Fitting a minibinder to a VRR-NUC domain protein

The site on this VRR-NUC domain-containing protein from Eubacteriales poses a problem of mixed chemistry. Aromatic and aliphatic side chains lie beside a strand with polar backbone groups, and the helices on either side carry both acids and bases. A binder has to cover the oily parts while accommodating the polar ones.

Target sequence: MSYYTQNRRRSEATEQETLIQWCGWQQGKYPELKLIYHIPNGGSRNTMEAANLKRQGVKAGVPDLCLPVARNGFHGLYIEMKYGKNKTTENQKEWLEALKEQGYFTAVCYGAEEAERIIARYLQFPGYPAIENRETQKEG

Starting binder: AIDAARRAVRAEGATTLEEVWDVAMRVIREAHGLGDNPGRLDRETRREINDAVTELWREVKEEAEAR

Here is the predicted structure of the unmutated complex.
């Protein structure tokens, strides 16, 4: 019995599937991974579906994944998945820059392992610190 | 401060994404006077950290592949 189980034909899609599975396994260690979600960014195969999805807010070029968890001064994490020598498109670059400007950490990850490492490191950073022990009026 | 982070990545021999990120974060935060306080980044510091991690990780990967 031969099934497509892994890495027979790797692509951005298979790496994203692997990453999502990993996120599921890691929720015991990182409960915040419950919040990671895939952002649909195209892919309709007919014109009426594409128009409906666009009316519902689908936008081409948006990064593939969002983890809306604040860490270390960033508002959240956006990941664009890539595989092999595929490069970000100009539209994807514009989205990544715009999100970075809004205070998100953005990453282009080549393969699931790189994305797993980025997510794990990001979640190991502290959240917003308490400020009770800081002076309230200060000049630099 | 990206150039200072690049020098530190090389001097400390960072070869993993985690190491590159930690070095970049430390150096750039120090350059902006933030020390070890993890919160309250302004827009420019956030951008600089993100850009540094992205650029320096790419450089480290490229150097590893050239070996």
């Amino acid at each position: 019995m031969s099934y497509y189980t892994q890495n027979r034909r790797r692509s951005e899609a298979t790496e994203q599937e692997t990453l999502i599975q990993w996120c599921g396994w890691q929720q015991g260690k990182y409960p915040e991974l419950k919040l990671i979600y895939h952002i649909p960014n195209g892919g309709s195969r007919n014109t009426m579906e594409a128009a409906n999805l666009k009316r519902q807010g689908v936008k081409a070029g948006v990064p593939d994944l969002c983890l809306p968890v604040a860490r270390n001064g960033f508002h959240g994490l956006y990941i664009e998945m890539k595989y092999g020598k595929n490069k970000t498109t100009e539209n994807q670059k514009e989205w990544l820059e715009a999100l970075k400007e809004q205070g998100y950490f953005t990453a282009v990850c080549y393969g699931a392992e790189e994305a797993e490492r980025i997510i794990a490191r990001y979640l190991q950073f502290p959240g917003y610190p308490a400020i009770e022990n800081r002076e309230t009026q200060k000049e630099g | 401060a990206i150039d200072a982070a690049r020098r530190a990545v090389r001097a400390e021999g960072a070869t993993t994404l985690e190491e590159v990120w930690d070095v970049a974060m430390r150096v750039i935060r120090e350059a902006h006077g933030l020390g070890d306080n993890p919160g309250r980044l302004d827009r420019e510091t956030r951008r600089e950290i993100n850009d540094a991690v992205t650029e320096l990780w790419r450089e480290v990967k490229e150097e590893a592949e050239a070996r």

The binder has 67 residues and meets the target mainly through its second and third helices and the loop between them. Every residue numbered 72 or higher belongs to the target. All structures and outcomes here are a structural model's predictions, plausible but unverified by experiment. Each round edits the working design, the best one so far.

Round 1. N50→D and D51→Q alter neighbours on helix 3. N50 hydrogen-bonds to target T106, including its backbone, and lies against K100 and F105; D51 pairs with K100 but sits near the like-charged E97. The variant scores far below the start. The model cannot place it reliably, so there are no new contacts to read. Aspartate lacks asparagine's side-chain hydrogen-bond donor and glutamine cannot form a salt bridge, so either edit could be responsible.

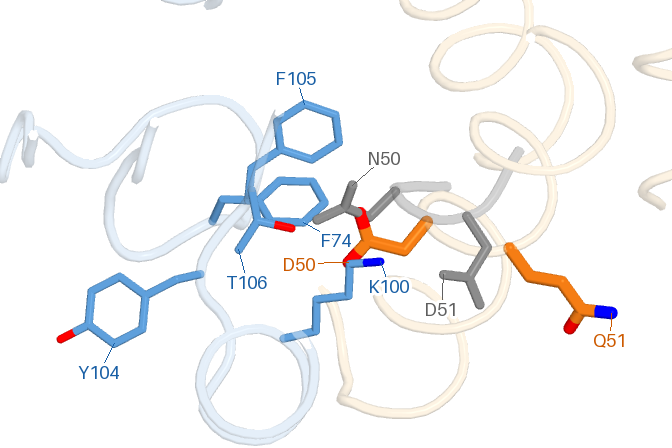
N50→D and D51→Q near target K100, F105 and T106, with old side chains gray, new ones orange and target residues blue. Only one of the repeated predictions is pictured each time, with dashes for its possible hydrogen bonds; only those that persist from model to model count as bonds in the text.

Round 2. L41→A shortens a loop residue that rests against target G73 and F74, while R43→E reverses a charge paired with E101. The result is inferior by the score. A41 makes no lasting contact, and E43 still touches E101, now acid against acid. Both lost packing and repulsion are plausible costs.

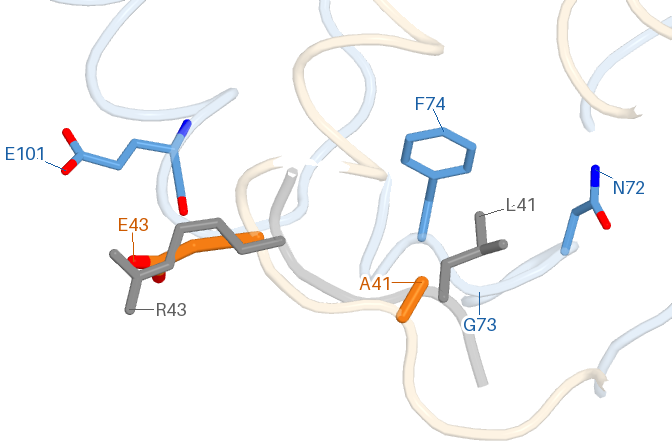
R43→E and L41→A with target G73, F74 and E101.

Round 3. L17→V trims a helix 2 residue touching target R117 and I118, and L34→Y changes a loop position with no stable target contact. The pair is predicted to be tolerated, scoring about level, and is not kept. Valine reaches the same partners, suggesting that the smaller side chain suffices. Y34 stays clear of the target, while binder L41 loses touch with G73 and F74.

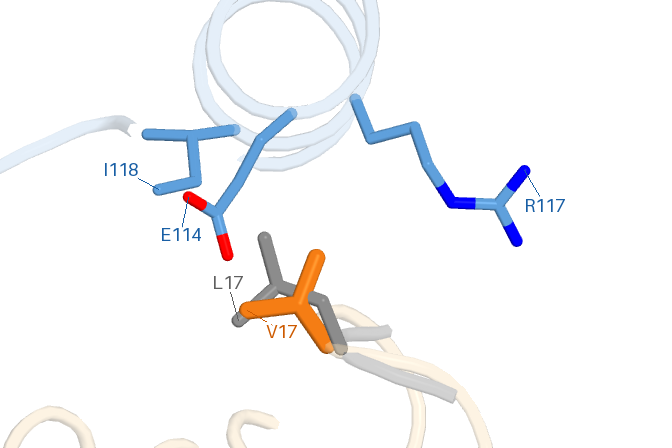
L17→V beside target E114, R117 and I118.

Round 4. L17→V, again at the R117 and I118 contact, comes with W21→M. The tryptophan spreads across target F105, I118, R121, Y122 and F125. This variant scores above the start and becomes the working design. V17 keeps its partners, M21 touches I118, R121 and Y122, and binder M25 gains F74, though R47 leaves K100. Flexible methionine may fit this hydrophobic patch more easily than a rigid ring, although its effect is not isolated.

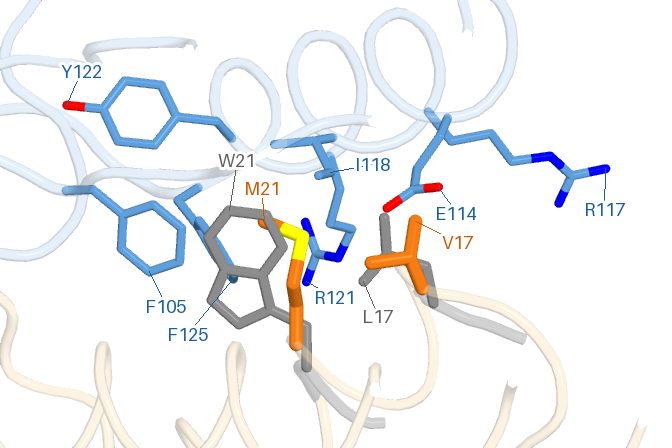
W21→M and L17→V among target F105, R117, I118, R121, Y122 and F125.

Round 5. L41→M changes the contact with target G73 and F74, and N50→G removes the side chain bonded to T106. Together they are predicted to be severely damaging. M41 retains leucine's partners, but G50 only grazes F105, and binder P38 loses P126. Position 50 is the likelier culprit, since glycine gives up the hydrogen bonds and also tends to destabilize helices.

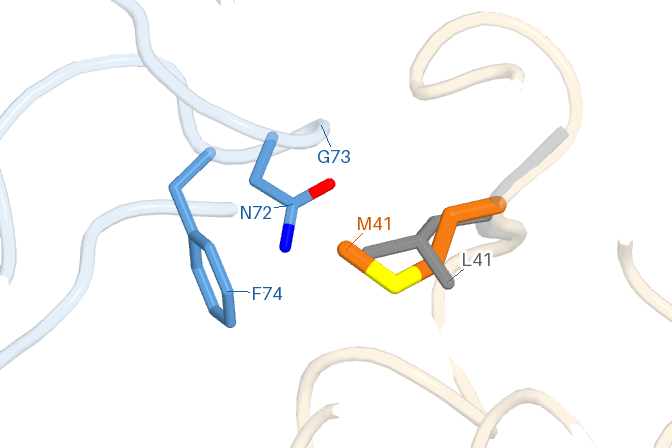
L41→M next to target N72, G73 and F74.

Round 6. M21→Q puts an amide where methionine meets target I118, R121 and Y122. W57→F replaces a helix 3 ring that touches E114 and hydrogen-bonds to it. The variant falls far below the working design on score. Q21 contacts R121 and F125 but leaves I118 and Y122, while F57 stays against E114 with no donor to offer. Binder P38 also loses its hold on N72 and G73. Each edit plausibly removes chemistry its surroundings need.

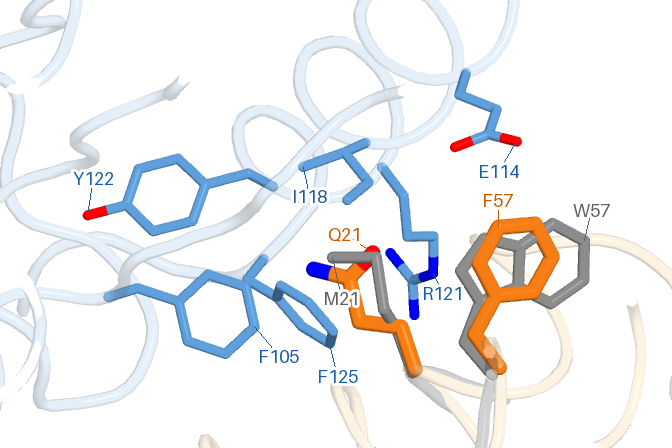
M21→Q and W57→F with target E114, I118, R121, Y122 and F125.

Round 7. G39→A changes a loop residue with no regular target contact, and T54→M lengthens a helix 3 residue that just brushes target T106. The combination is superior by the score, and both edits join the working design. M54 reaches A107 and V108, probably adding useful hydrophobic contact along the strand. A39 remains off the target but might contribute by stiffening the loop.

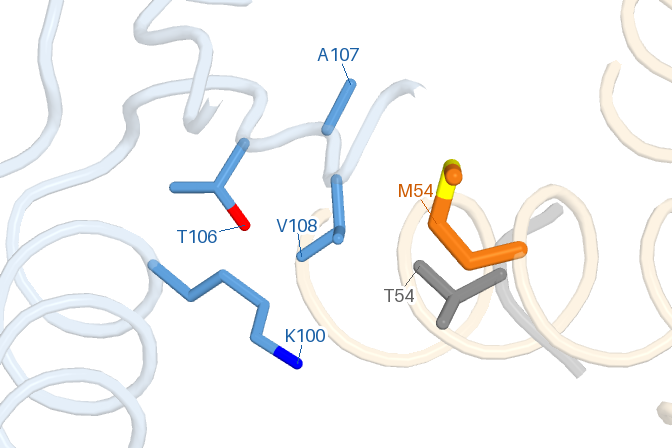
T54→M beside target T106, A107 and V108.

Round 8. T16→D and M21→D introduce acids. T16 lightly touches target R117, while M21 now lies among I118, R121, Y122 and F125. The predicted damage is large, and no dependable binding arrangement emerges. Even with arginines nearby, a carboxylate at 21 would probably be costly to bury among nonpolar groups, though D16 may share the blame.

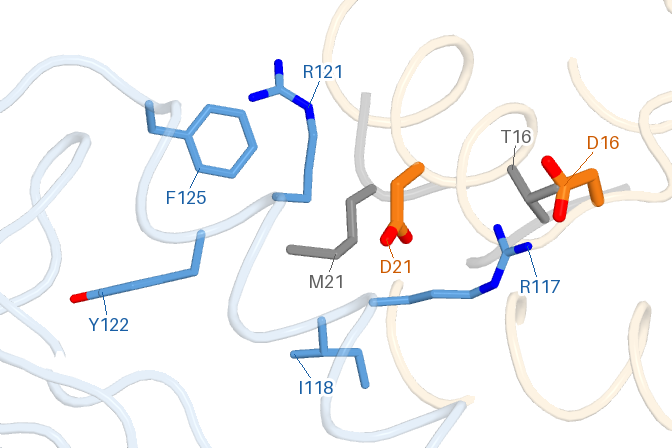
M21→D and T16→D, laid onto the earlier design's pose, near target R117, I118, R121, Y122 and F125.

Round 9. The edits are R29→Q, R46→F and D51→E. R29 hydrogen-bonds to target N72; R46 bonds to the G73 backbone and lies against F74 and G103; D51 pairs with K100. By the score, the variant is greatly inferior. Q29 hardly reaches N72, F46 touches G73 and F74 without a hydrogen bond, and E51 loses the salt bridge while remaining near E97. The target's loop seems to favor long donors, but these losses cannot be weighed separately.

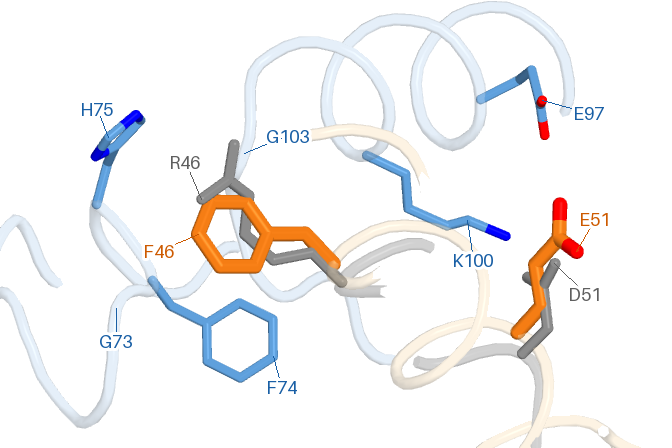
R46→F and D51→E with target G73, F74, E97, K100 and G103.

Round 10. V17→L restores leucine beside target R117 and I118, M54→N changes the residue covering A107 and V108, and A64→L alters a position off the interface. The design scores far lower. L17 touches only I118, N54 merely skims T106 and A107, and L64 finds no partner. Since leucine and valine looked interchangeable in round 3, lost packing at 54 is the leading explanation.

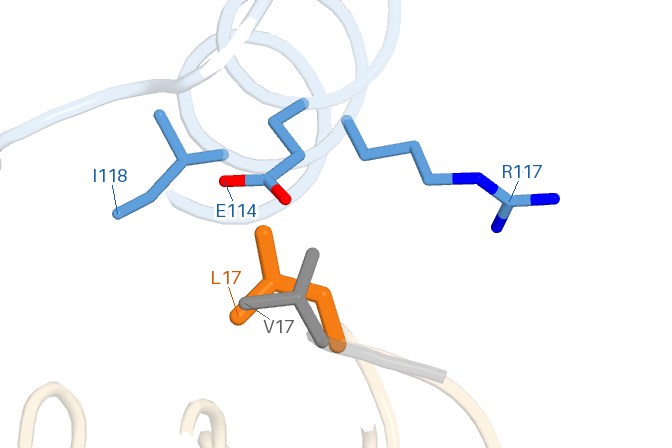
V17→L against target E114, R117 and I118.

Round 11. E18→D and R47→K both preserve charge. E18 touches target R117 and R121, forming a salt bridge with R117, and R47 bridges to E97 and E101. The score is essentially unchanged, and the working design stays as it is. The new residues keep those salt bridges, and K47 also lies against K100 and E101. Here charge appears to matter more than exact shape.

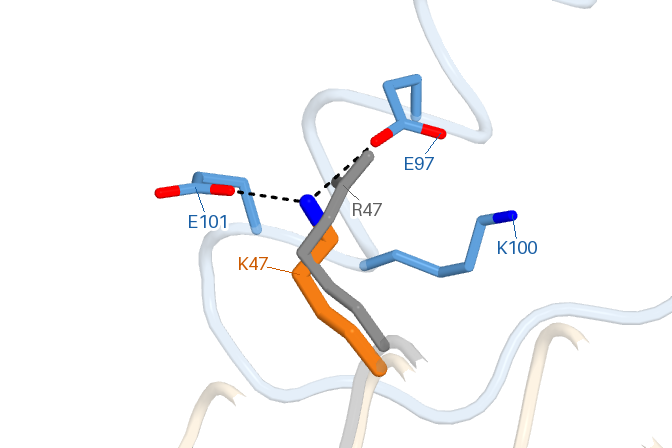
R47→K facing target E97, K100 and E101.

Round 12. R43→Y, N50→I and D51→E all fall on helix 3, where the old residues respectively touch target E101, hydrogen-bond to T106 and pair with K100. The set is predicted to be highly damaging. Y43 still meets E101, and E51 keeps its salt bridge this time. I50 contacts F74, K100 and F105 but loses the bonds to T106, suggesting that hydrophobic bulk cannot replace the amide.

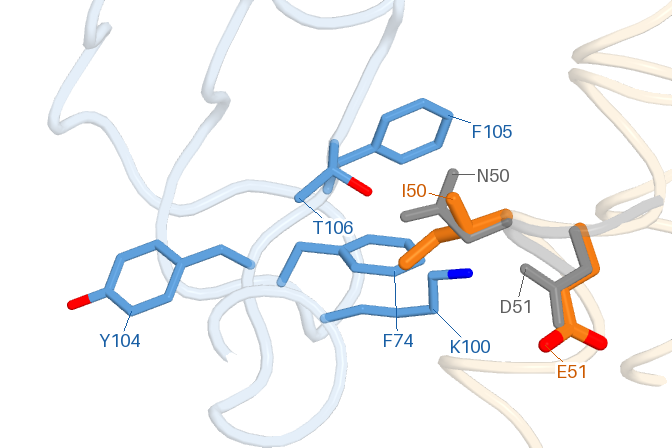
N50→I and D51→E near target F74, K100, F105 and T106.

Round 13. D22→Y replaces a helix 2 acid paired with target R121, and N50→S shortens the residue bonded to T106. This pair scores far below the working design. Y22 lies against R121 without a salt bridge, and S50 touches only K100. Serine is polar but probably too short to do asparagine's job, although the lost charge at 22 may matter too.

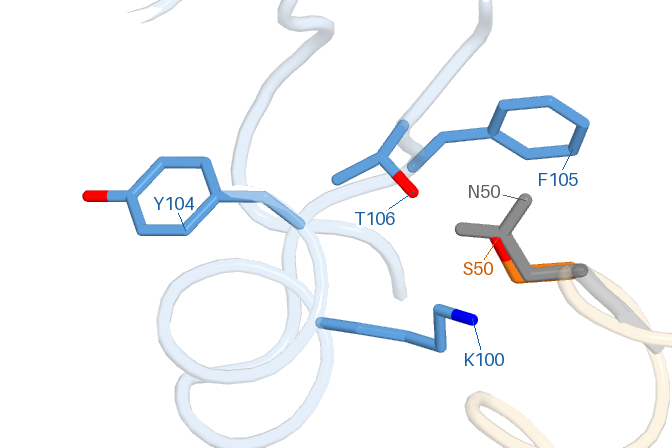
N50→S with target K100, F105 and T106.

Round 14. E18→A and D51→Y remove the acids paired with target R117 and K100, respectively. The outcome is inferior by the score. A18 touches only R121, Y51 has no settled contact, and binder R46 loses its bond to the G73 backbone. The missing salt bridges offer a reasonable explanation, especially as an acid-for-acid swap at 18 was tolerated.

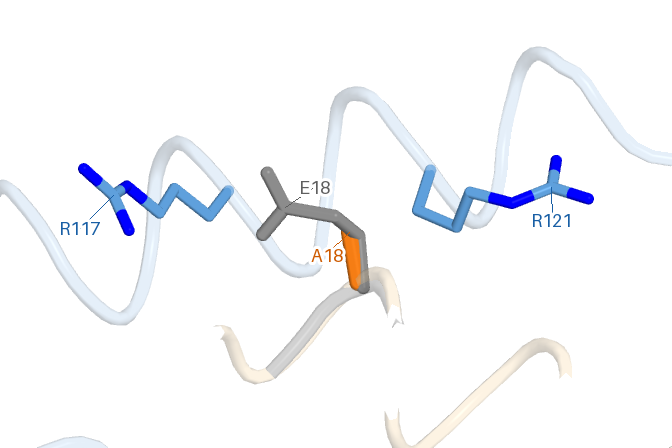
E18→A beside target R117 and R121.

Round 15. M25→I, P38→L and R43→N come together. M25, on helix 2, touches target N72, F74 and F125; the loop's P38 touches P126; and R43 rests against E101. The combination is predicted to be advantageous and becomes the working design. I25 keeps only F125, L38 settles against N72 and G73, and N43 hydrogen-bonds to the E101 backbone. The new loop contacts and bond may outweigh the losses, which include binder L41's contact with F74, but no single edit can be credited.

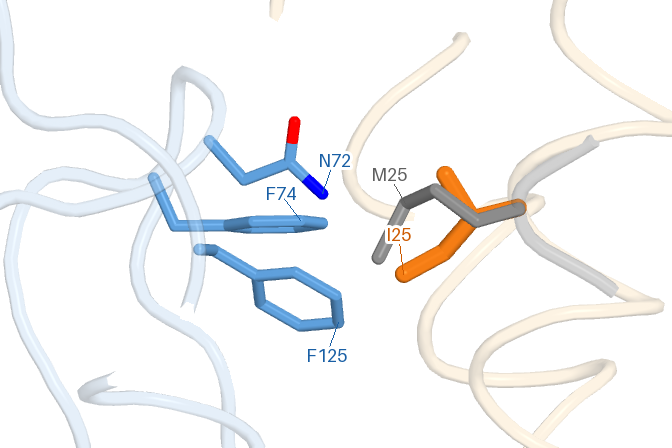
M25→I near target N72, F74 and F125.

Round 16. V17→H and E18→Q alter the helix 2 residues that meet target R117, I118 and R121, while N43→W replaces the amide bonded to the E101 backbone. The variant is far inferior by the score, and the model finds no trustworthy placement for it. A polar ring beside I118, a missing acid near the arginines and extra bulk at 43 are all possible causes.

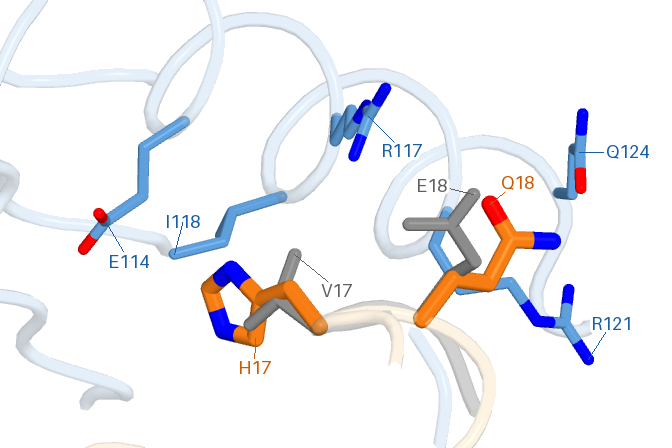
E18→Q and V17→H, laid onto the earlier design's pose, near target R117, I118 and R121.

The best design overall is the one from round 15. It carries L17→V, W21→M, M25→I, P38→L, G39→A, R43→N and T54→M, scores far above the start, and has a confidently predicted interface.

Final binder: AIDAARRAVRAEGATTVEEVMDVAIRVIREAHGLGDNLARLDNETRREINDAVMELWREVKEEAEAR

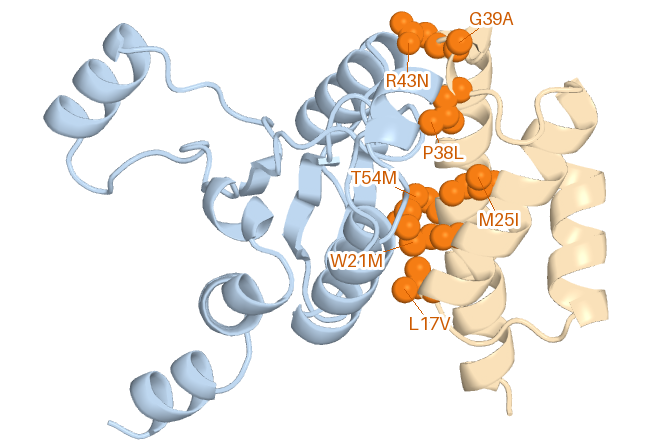
The final complex, with the target pale blue, the binder pale orange and the side chains that differ from the start as orange spheres.

For this target, the predictions favor moderate-sized hydrophobic side chains at binder positions 17, 21 and 25, covering target I118 and F125, and methionine at 54 to reach the strand around A107. Binder I49 and V53 cover F74 and F105, while leucines at 38 and 41 meet the loop around G73.

Among polar contacts, the strongest case is for binder N50 bonding to target T106: every variant replacing it scores far lower, though each carries other edits too. The favored pattern also has hydrogen-bond donors at binder 29, 43, 46 and 57, facing target N72, E101, G73 and E114. Acids at 18, 22 and 51 face R117, R121 and K100, while bases at 47 and 61 face E97, E101 and E114.

Because the edits come in groups, the cautions are inferences. The predictions argue against polar or charged residues at 21, short polar ones at 54, an acid at 43, and trading away hydrogen bonds or salt bridges for nonpolar bulk.